The target was carboxymuconolactone decarboxylase from Brevundimonas.

Target sequence: MPDAERAGRGAAYMATLDPGLEGALRKGMAPIAPDFADMMVEFGYGEMMSRPGLDPKSRQMVTLGALAALGHPVDQLKGHINGALSVGVTPAEIVEALMQVALYAGFPAATNALRVAKRVFADRGVSPLPATGEL

Starting nanobody, numbered sequentially along the chain: QVQLQESGGGVVGPGGSLRLACAFSGRTSNIFIMAWFRQTPGEERDFVAAILWDIGRASYGDFVEGRFTITRDNAKNTVNLQMNFLKPEDTADYYCAAFLSGVPDEPKSYWGQGTQVTVSS

Structure prediction before any mutation:
Amino acid sequence: MPDAERAGRGAAYMATLDPGLEGALRKGMAPIAPDFADMMVEFGYGEMMSRPGLDPKSRQMVTLGALAALGHPVDQLKGHINGALSVGVTPAEIVEALMQVALYAGFPAATNALRVAKRVFADRGVSPLPATGEL
Amino acid sequence: QVQLQESGGGVVGPGGSLRLACAFSGRTSNIFIMAWFRQTPGEERDFVAAILWDIGRASYGDFVEGRFTITRDNAKNTVNLQMNFLKPEDTADYYCAAFLSGVPDEPKSYWGQGTQVTVSS
């Protein structure tokens, strides 16, 4: 039985990351696995990501590290970099998290993840570096 | 524990406006998101609006179409929903919700009792 409270919580959480995220997920899954979209909204966002034991910024940082280390889920990495910015993770903090991946998954994985972040930052008009470049 | 109290519901004609308020109290320092939902009889709750409490970033459900505005008042522990250009399909019970972070032994969400909005045709 669907958990209406988990679904509501998941929808609110997803909207704070990206207002179009749930709609895109459901549209993409509707022709192949519509109940998988329900699972992602209800369990992924409504239950796991909404757990109060870790703050939202920290959860996004863990997610970025995991996706960067896997290497394959580039679209998911791009989406979660956007989500991290939306919940207040700074571009500089994102770069720090992705650089750290090099220690455990190697420089190629970290470099590829940093390139994804660069594209997201350009699209959002933000920079991980000081505005003037001088310190 | 967070206690929520909605107010401001009522009856209005099409095209009219209402302002809902949600006052909250208790352990409020860990609120991550404040949100508004609505429910009509026999349907699931629909997401209306959310605000990230610390930074004030608002998000809205697609059906809002720019007609509603969620705002916060950190000093008074209130979140408001300004509803403009109301349509008969906006008729519902409106619920305030609080989602917490950083408190391992707390419930994930707290909900108010709801306030009825009726848009007569």

All structures and outcomes described here were computed from models of the interface, not measured.

In the first round, incorporating F32W/V103N/K108P was predicted to boost affinity, and all three substitutions were kept. In the binder's CDR3, K108 had formed a salt bridge with target E47, but it also lay close to the like charge of target R51. Proline gave up both and still rested against target R9. In CDR1, W32 met target Y13 and P56 as phenylalanine had, while N103 in CDR3 preserved the backbone hydrogen bond to target P52. Relief of repulsion or the larger ring may have helped, but their effects could not be separated.

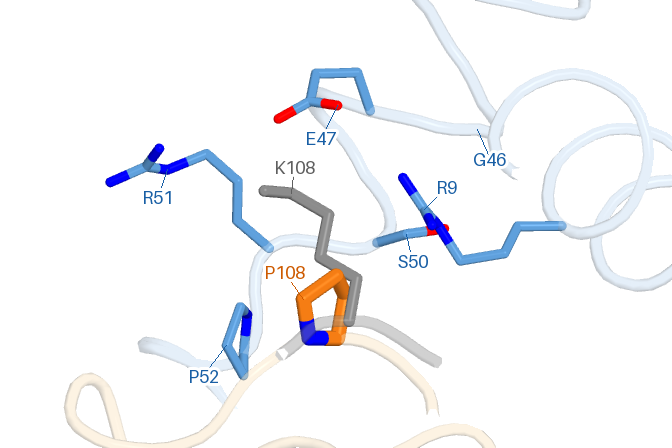
K108P beside target R9, E47 and R51, with the old side chain gray, the new one orange and target residues blue. Here and below, any dashes link polar atoms that lie close in one sampled model; the text follows the consensus of the predictions, so the two can differ.

With S109D in CDR3, the binder was expected to bind less tightly than the best design so far, so serine stayed. Its hydrogen bond to target R9 became a salt bridge, but the new carboxylate also sat near target E5. That repulsion, along with the cost of desolvating a charge, may have outweighed the pairing.

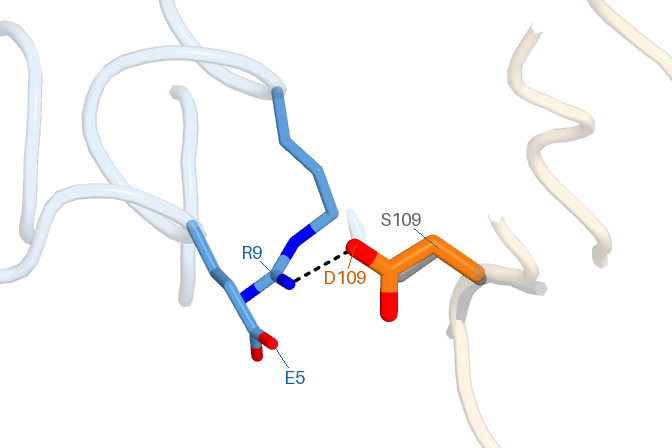
S109D with target E5 and R9.

The I55F/G102T/N103Y variant was compared next, and its predicted binding was far worse. I55 in CDR2 had only grazed target S86, V87 and G88, while G102 and N103 in CDR3 both bonded to the backbone of target P52. The variant could not be placed reliably, leaving its contacts unknown. A branched residue in place of glycine might have distorted that backbone pairing.

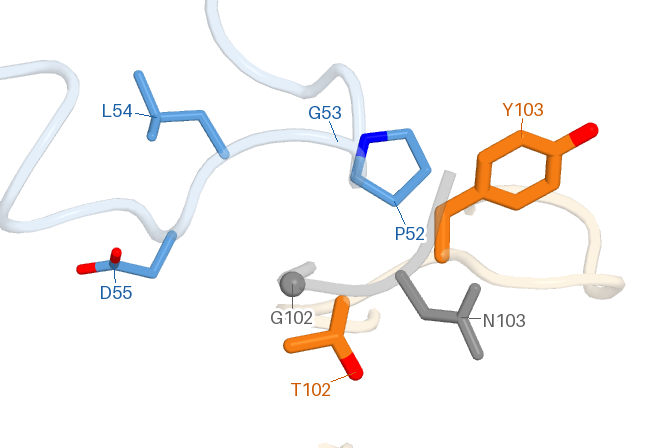
G102T and N103Y beside target P52, G53, L54 and D55.

Given I55S/S59N/N103T, affinity for the target was predicted to fall sharply. In CDR2, S59 had nestled against target A15 and hydrogen-bonded to its backbone, an arrangement the longer asparagine may not have fitted. But the peripheral I55 and the backbone-bonded N103 changed too, and no trustworthy complex emerged to show which mattered.

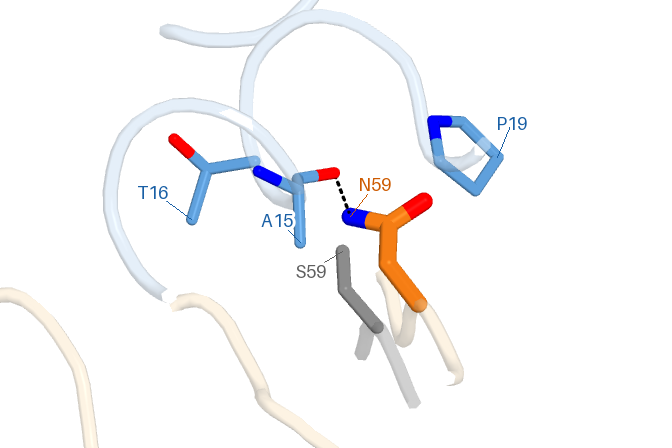
S59N with target A15, T16 and P19.

Incorporating L52F/F99I/S101D greatly reduced the computed affinity. L52 in CDR2 had lain against target T16 and V87. In CDR3, F99 had covered target R9 and A12, and S101 had touched target P56. The new binding mode was unresolved, though reshaping two hydrophobic contacts and putting a charge beside a proline could each have spoiled the fit.

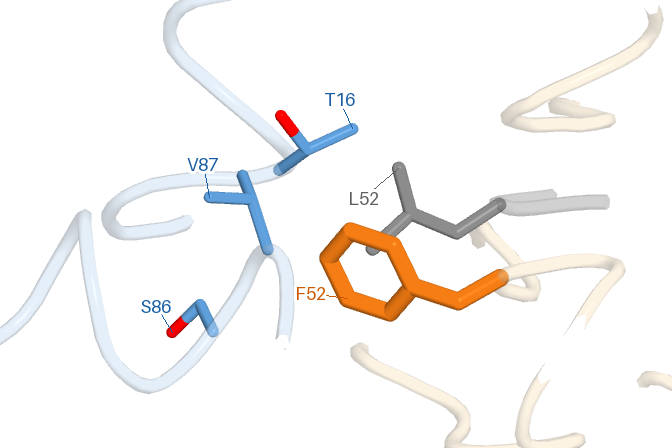
L52F with target T16, S86 and V87.

With L100R/N103G/S109D, all in CDR3, the binder was expected to bind much less tightly. L100 had brushed target S50 and P52, N103 had paired with the P52 backbone, and S109 had bonded to target R9. No dependable structure resulted. The aspartate had already been unfavorable alone, and a bulky cation and a more flexible backbone may have added to the cost.

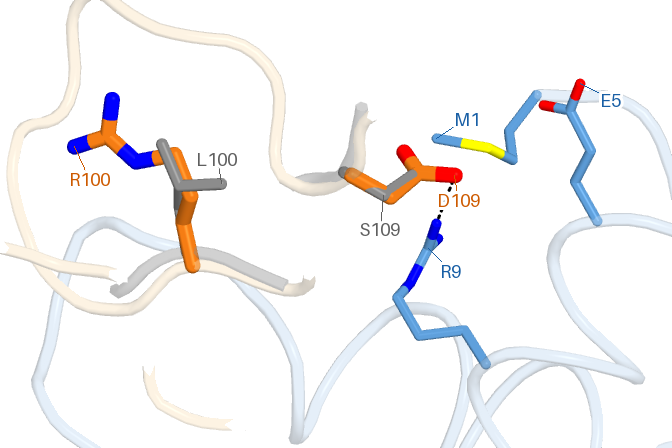
S109D and L100R with target M1, E5 and R9.

The I33L variant was set against the best design so far, and its predicted binding was better, so leucine was carried forward. At this CDR1 position, isoleucine had by then contacted only target T16, whereas leucine reached A12 as well. Moving the branch one carbon outward probably suited this face of the helix. Elsewhere, binder R57 gained a hydrogen bond to the backbone of target S86 and binder S101 lost its contact with target P56, so the benefit may not have been purely local.

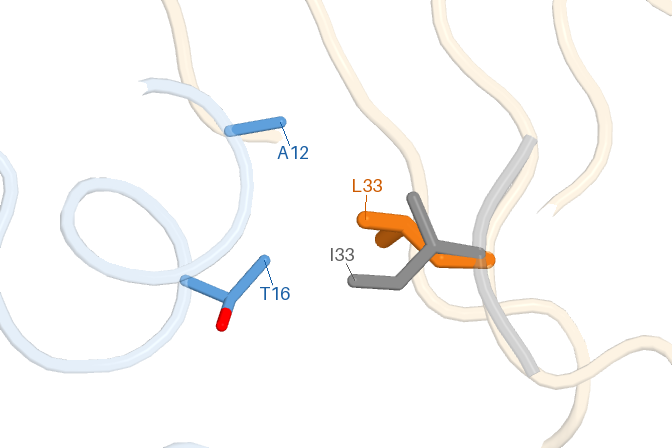
I33L with target A12 and T16.

When S109D was made in this new background, affinity was predicted to drop steeply. Serine now made only glancing contact with target E5 and R9, yet the aspartate variant had no reliable placement. The loss of so light a contact did not explain the size of the effect, although repulsion from target E5 remained a plausible contributor.

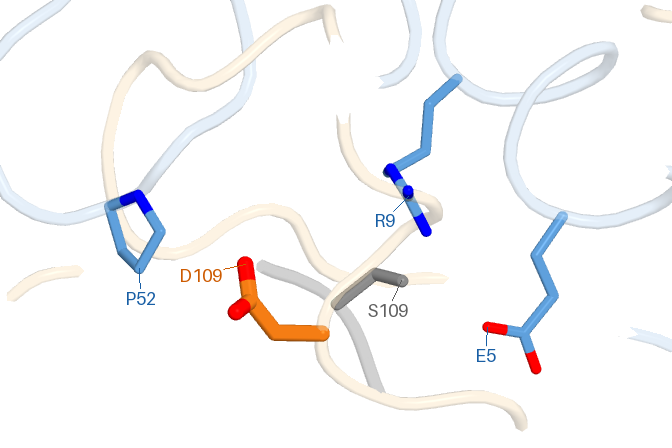
S109D laid onto the earlier design's pose, with target E5, R9 and P52.

Incorporating R57K in CDR2 left predicted affinity about the same, and it was not adopted in this round. Lysine retained the hydrogen bond to the backbone of target S86 but lost arginine's packing against that residue. Both put a positive charge near target R124, so the exchange probably changed little that mattered.

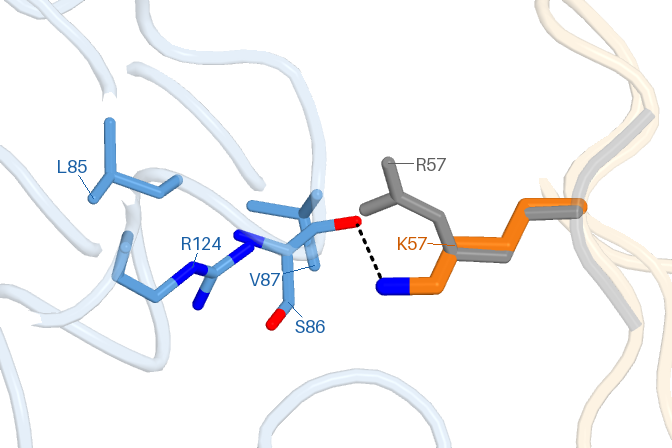
R57K with target L85, S86, V87 and R124.

With L100V/P108L/S109D in CDR3, the binder was expected to bind less tightly. V100 just skimmed target P52. L108 exchanged proline's contact with target R9 for M1, R51 and P52, and D109 formed a salt bridge with target R9. Binder E44 and L52 picked up target A4 and V87, respectively, but binder F99 lost target A12 and framework W111 lost target E5. The new contacts apparently did not compensate for loosening the hold on that helix, and the aspartate was again a suspect.

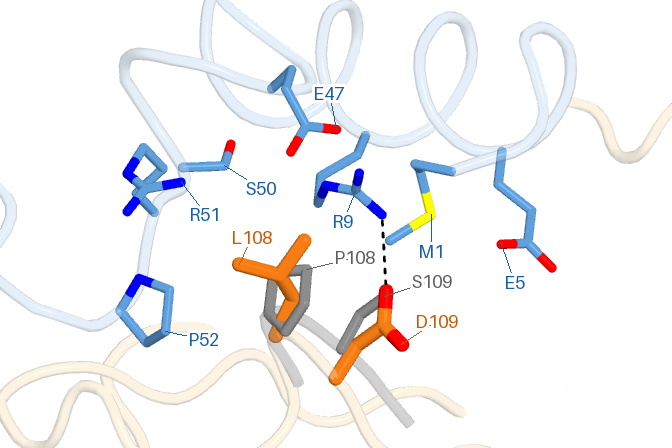
P108L and S109D with target M1, E5, R9, R51 and P52.

The W32L/L52S/S109Y variant came next, and its modelled binding was judged far worse. W32 had leaned on target Y13 and P56, and L52 on target T16, while S109 had hardly met target E5 and R9. No credible complex was obtained. Stripping nonpolar surface from CDR1 and CDR2 while adding a large ring in CDR3 offered several possible causes.

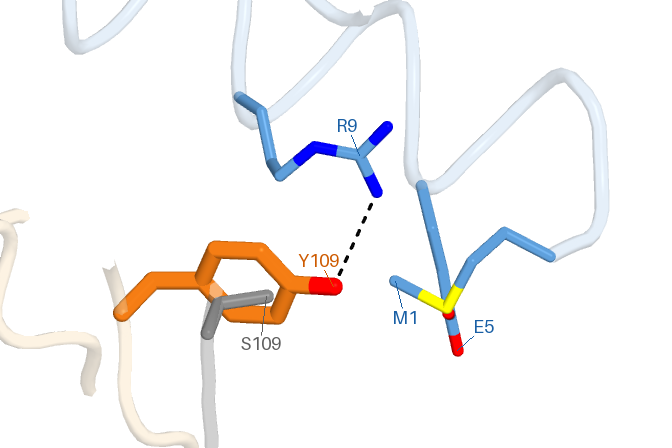
S109Y with target M1, E5 and R9.

In the case of L33D/F99R/P104I, affinity was predicted to decrease greatly. L33 had packed against target A12 and T16, F99 against target R9 and A12, and P104 in CDR3 against target G53. The variant's position was too uncertain to read contacts from. Two charges probably suited this hydrophobic packing poorly, especially an arginine facing target R9, and removing proline may have loosened the loop.

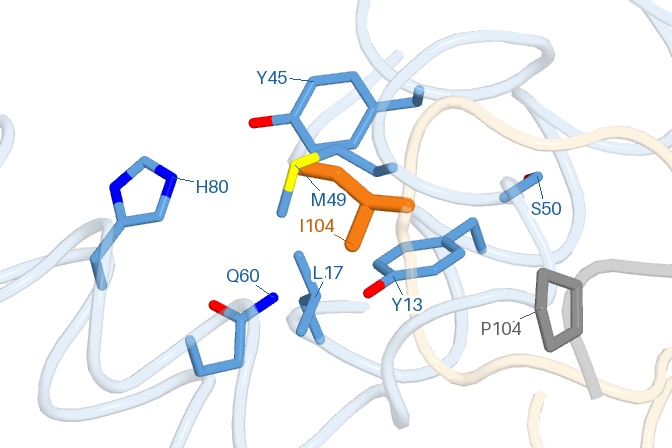
P104I laid onto the earlier design's pose, with target Y13, L17, Y45, M49 and S50.

Incorporating W32Y/I55L/S101M lowered the computed affinity by a wide margin. Y32 retained tryptophan's partners, target Y13 and P56. L55 settled against target V87, where isoleucine had only grazed S86, and M101 met target S50 and P56 in place of serine's contact with D55. Binder L33, however, lost target T16. The long methionine might have shifted the binder, but the contacts did not readily explain so large a loss.

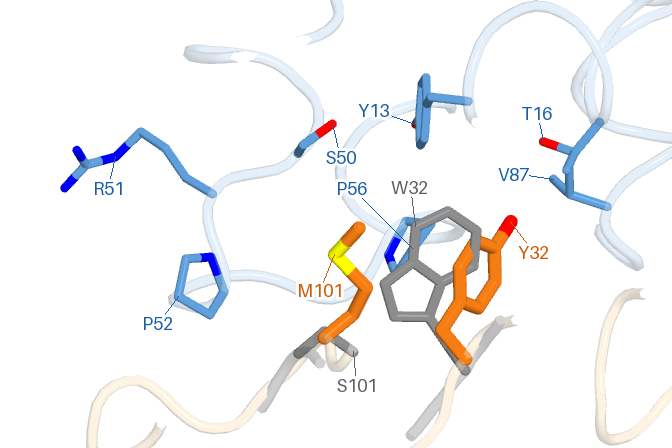
S101M and W32Y with target Y13, T16, S50 and P56.

With R57K/A58P/L100V, the binder was expected to bind more tightly, and all three substitutions were kept. K57 hydrogen-bonded to the side chain of target S86 as well as its backbone, though it remained near target R124. Neither alanine nor proline at binder position 58 made a lasting contact, and V100, like leucine, stayed at the fringe by target P52. Binder L52, S101 and P108 gained packing against target V87, P52 and S50, respectively. Since R57K alone had been neutral, the gain seemed to need at least one of its companions. Proline may have stiffened CDR2 in a useful shape, but it was never tested alone.

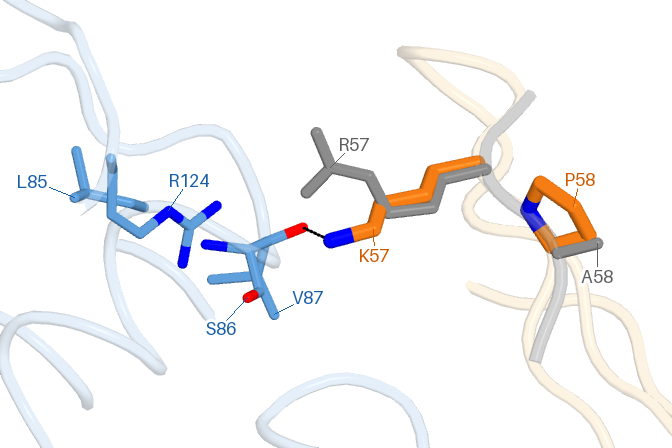
R57K and A58P with target L85, S86, V87 and R124.

The L52V/F99Y/N103F variant was weighed against this design, and its predicted binding was far worse. L52 had spanned target T16 and V87, F99 had lain over target R9 and A12, and N103 had bonded to the backbone of target P52. With no convincing placement, I could only guess that valine fell short, that the tyrosine hydroxyl was poorly accommodated, or that the new ring disturbed CDR3.

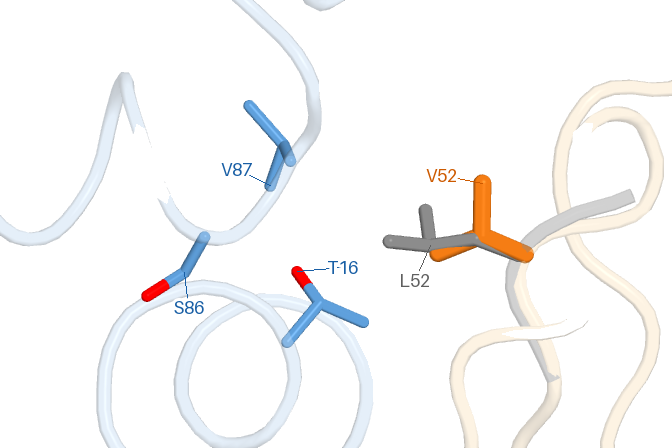
L52V laid onto the earlier design's pose, with target T16, S86 and V87.

Given L33E/I55Y/G102M, affinity was predicted to fall heavily. L33 had rested on target T16, I55 had skirted target S86 to G88, and G102 had paired with the backbone of target P52. The variant found no well-defined binding mode. An acid at position 33 and the loss of glycine 102 both echoed earlier unfavorable combinations, though neither was isolated.

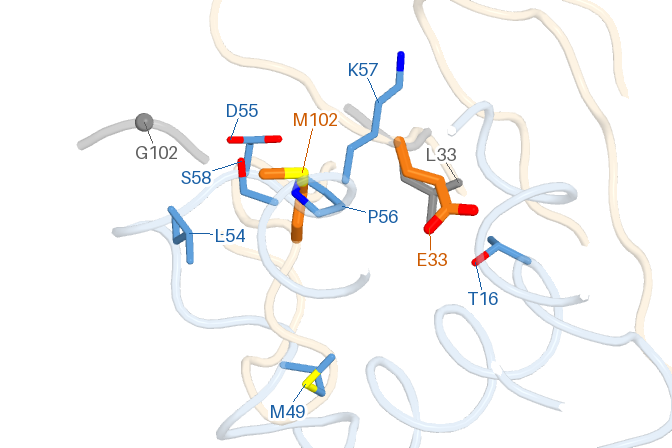
G102M and L33E laid onto the earlier design's pose, with target T16, M49, L54, D55 and P56.

The best design overall came from round fourteen and carried F32W/I33L/R57K/A58P/L100V/V103N/K108P. Its predicted binding was far better than that of the starting nanobody, with moderate confidence in the modelled interface.

Final sequence: QVQLQESGGGVVGPGGSLRLACAFSGRTSNIWLMAWFRQTPGEERDFVAAILWDIGKPSYGDFVEGRFTITRDNAKNTVNLQMNFLKPEDTADYYCAAFVSGNPDEPPSYWGQGTQVTVSS

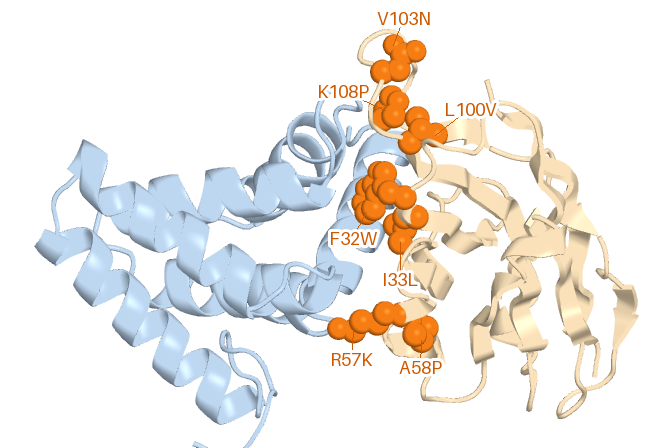
The final complex, with the target pale blue, the binder pale orange and the side chains that differ from the start as orange spheres.

Taken together, the predictions favored a mostly hydrophobic binder surface along the target helix from E5 to T16. That meant aromatics at binder positions 32 and 99 and leucines at 33 and 52, supported by the untested framework residues F37, F47 and W111. Of these, only leucine at 33 was shown to help on its own. In CDR2, the favored design had a small hydrogen-bonding serine at 59 for target A15, and lysine at 57 for target S86, with proline beside it. In CDR3, it paired the backbones of G102 and N103 with target P52, packed prolines at 104 and 108, and kept a small, neutral S109 by target R9.

The clearest thing to avoid was aspartate at binder position 109, where an acid that paired with target R9 also risked meeting E5. The predictions also disfavored combinations that put charges at 33 or 99, resized L52, replaced G102, or placed an aromatic ring at 103, although each of those changes was only ever tried alongside others.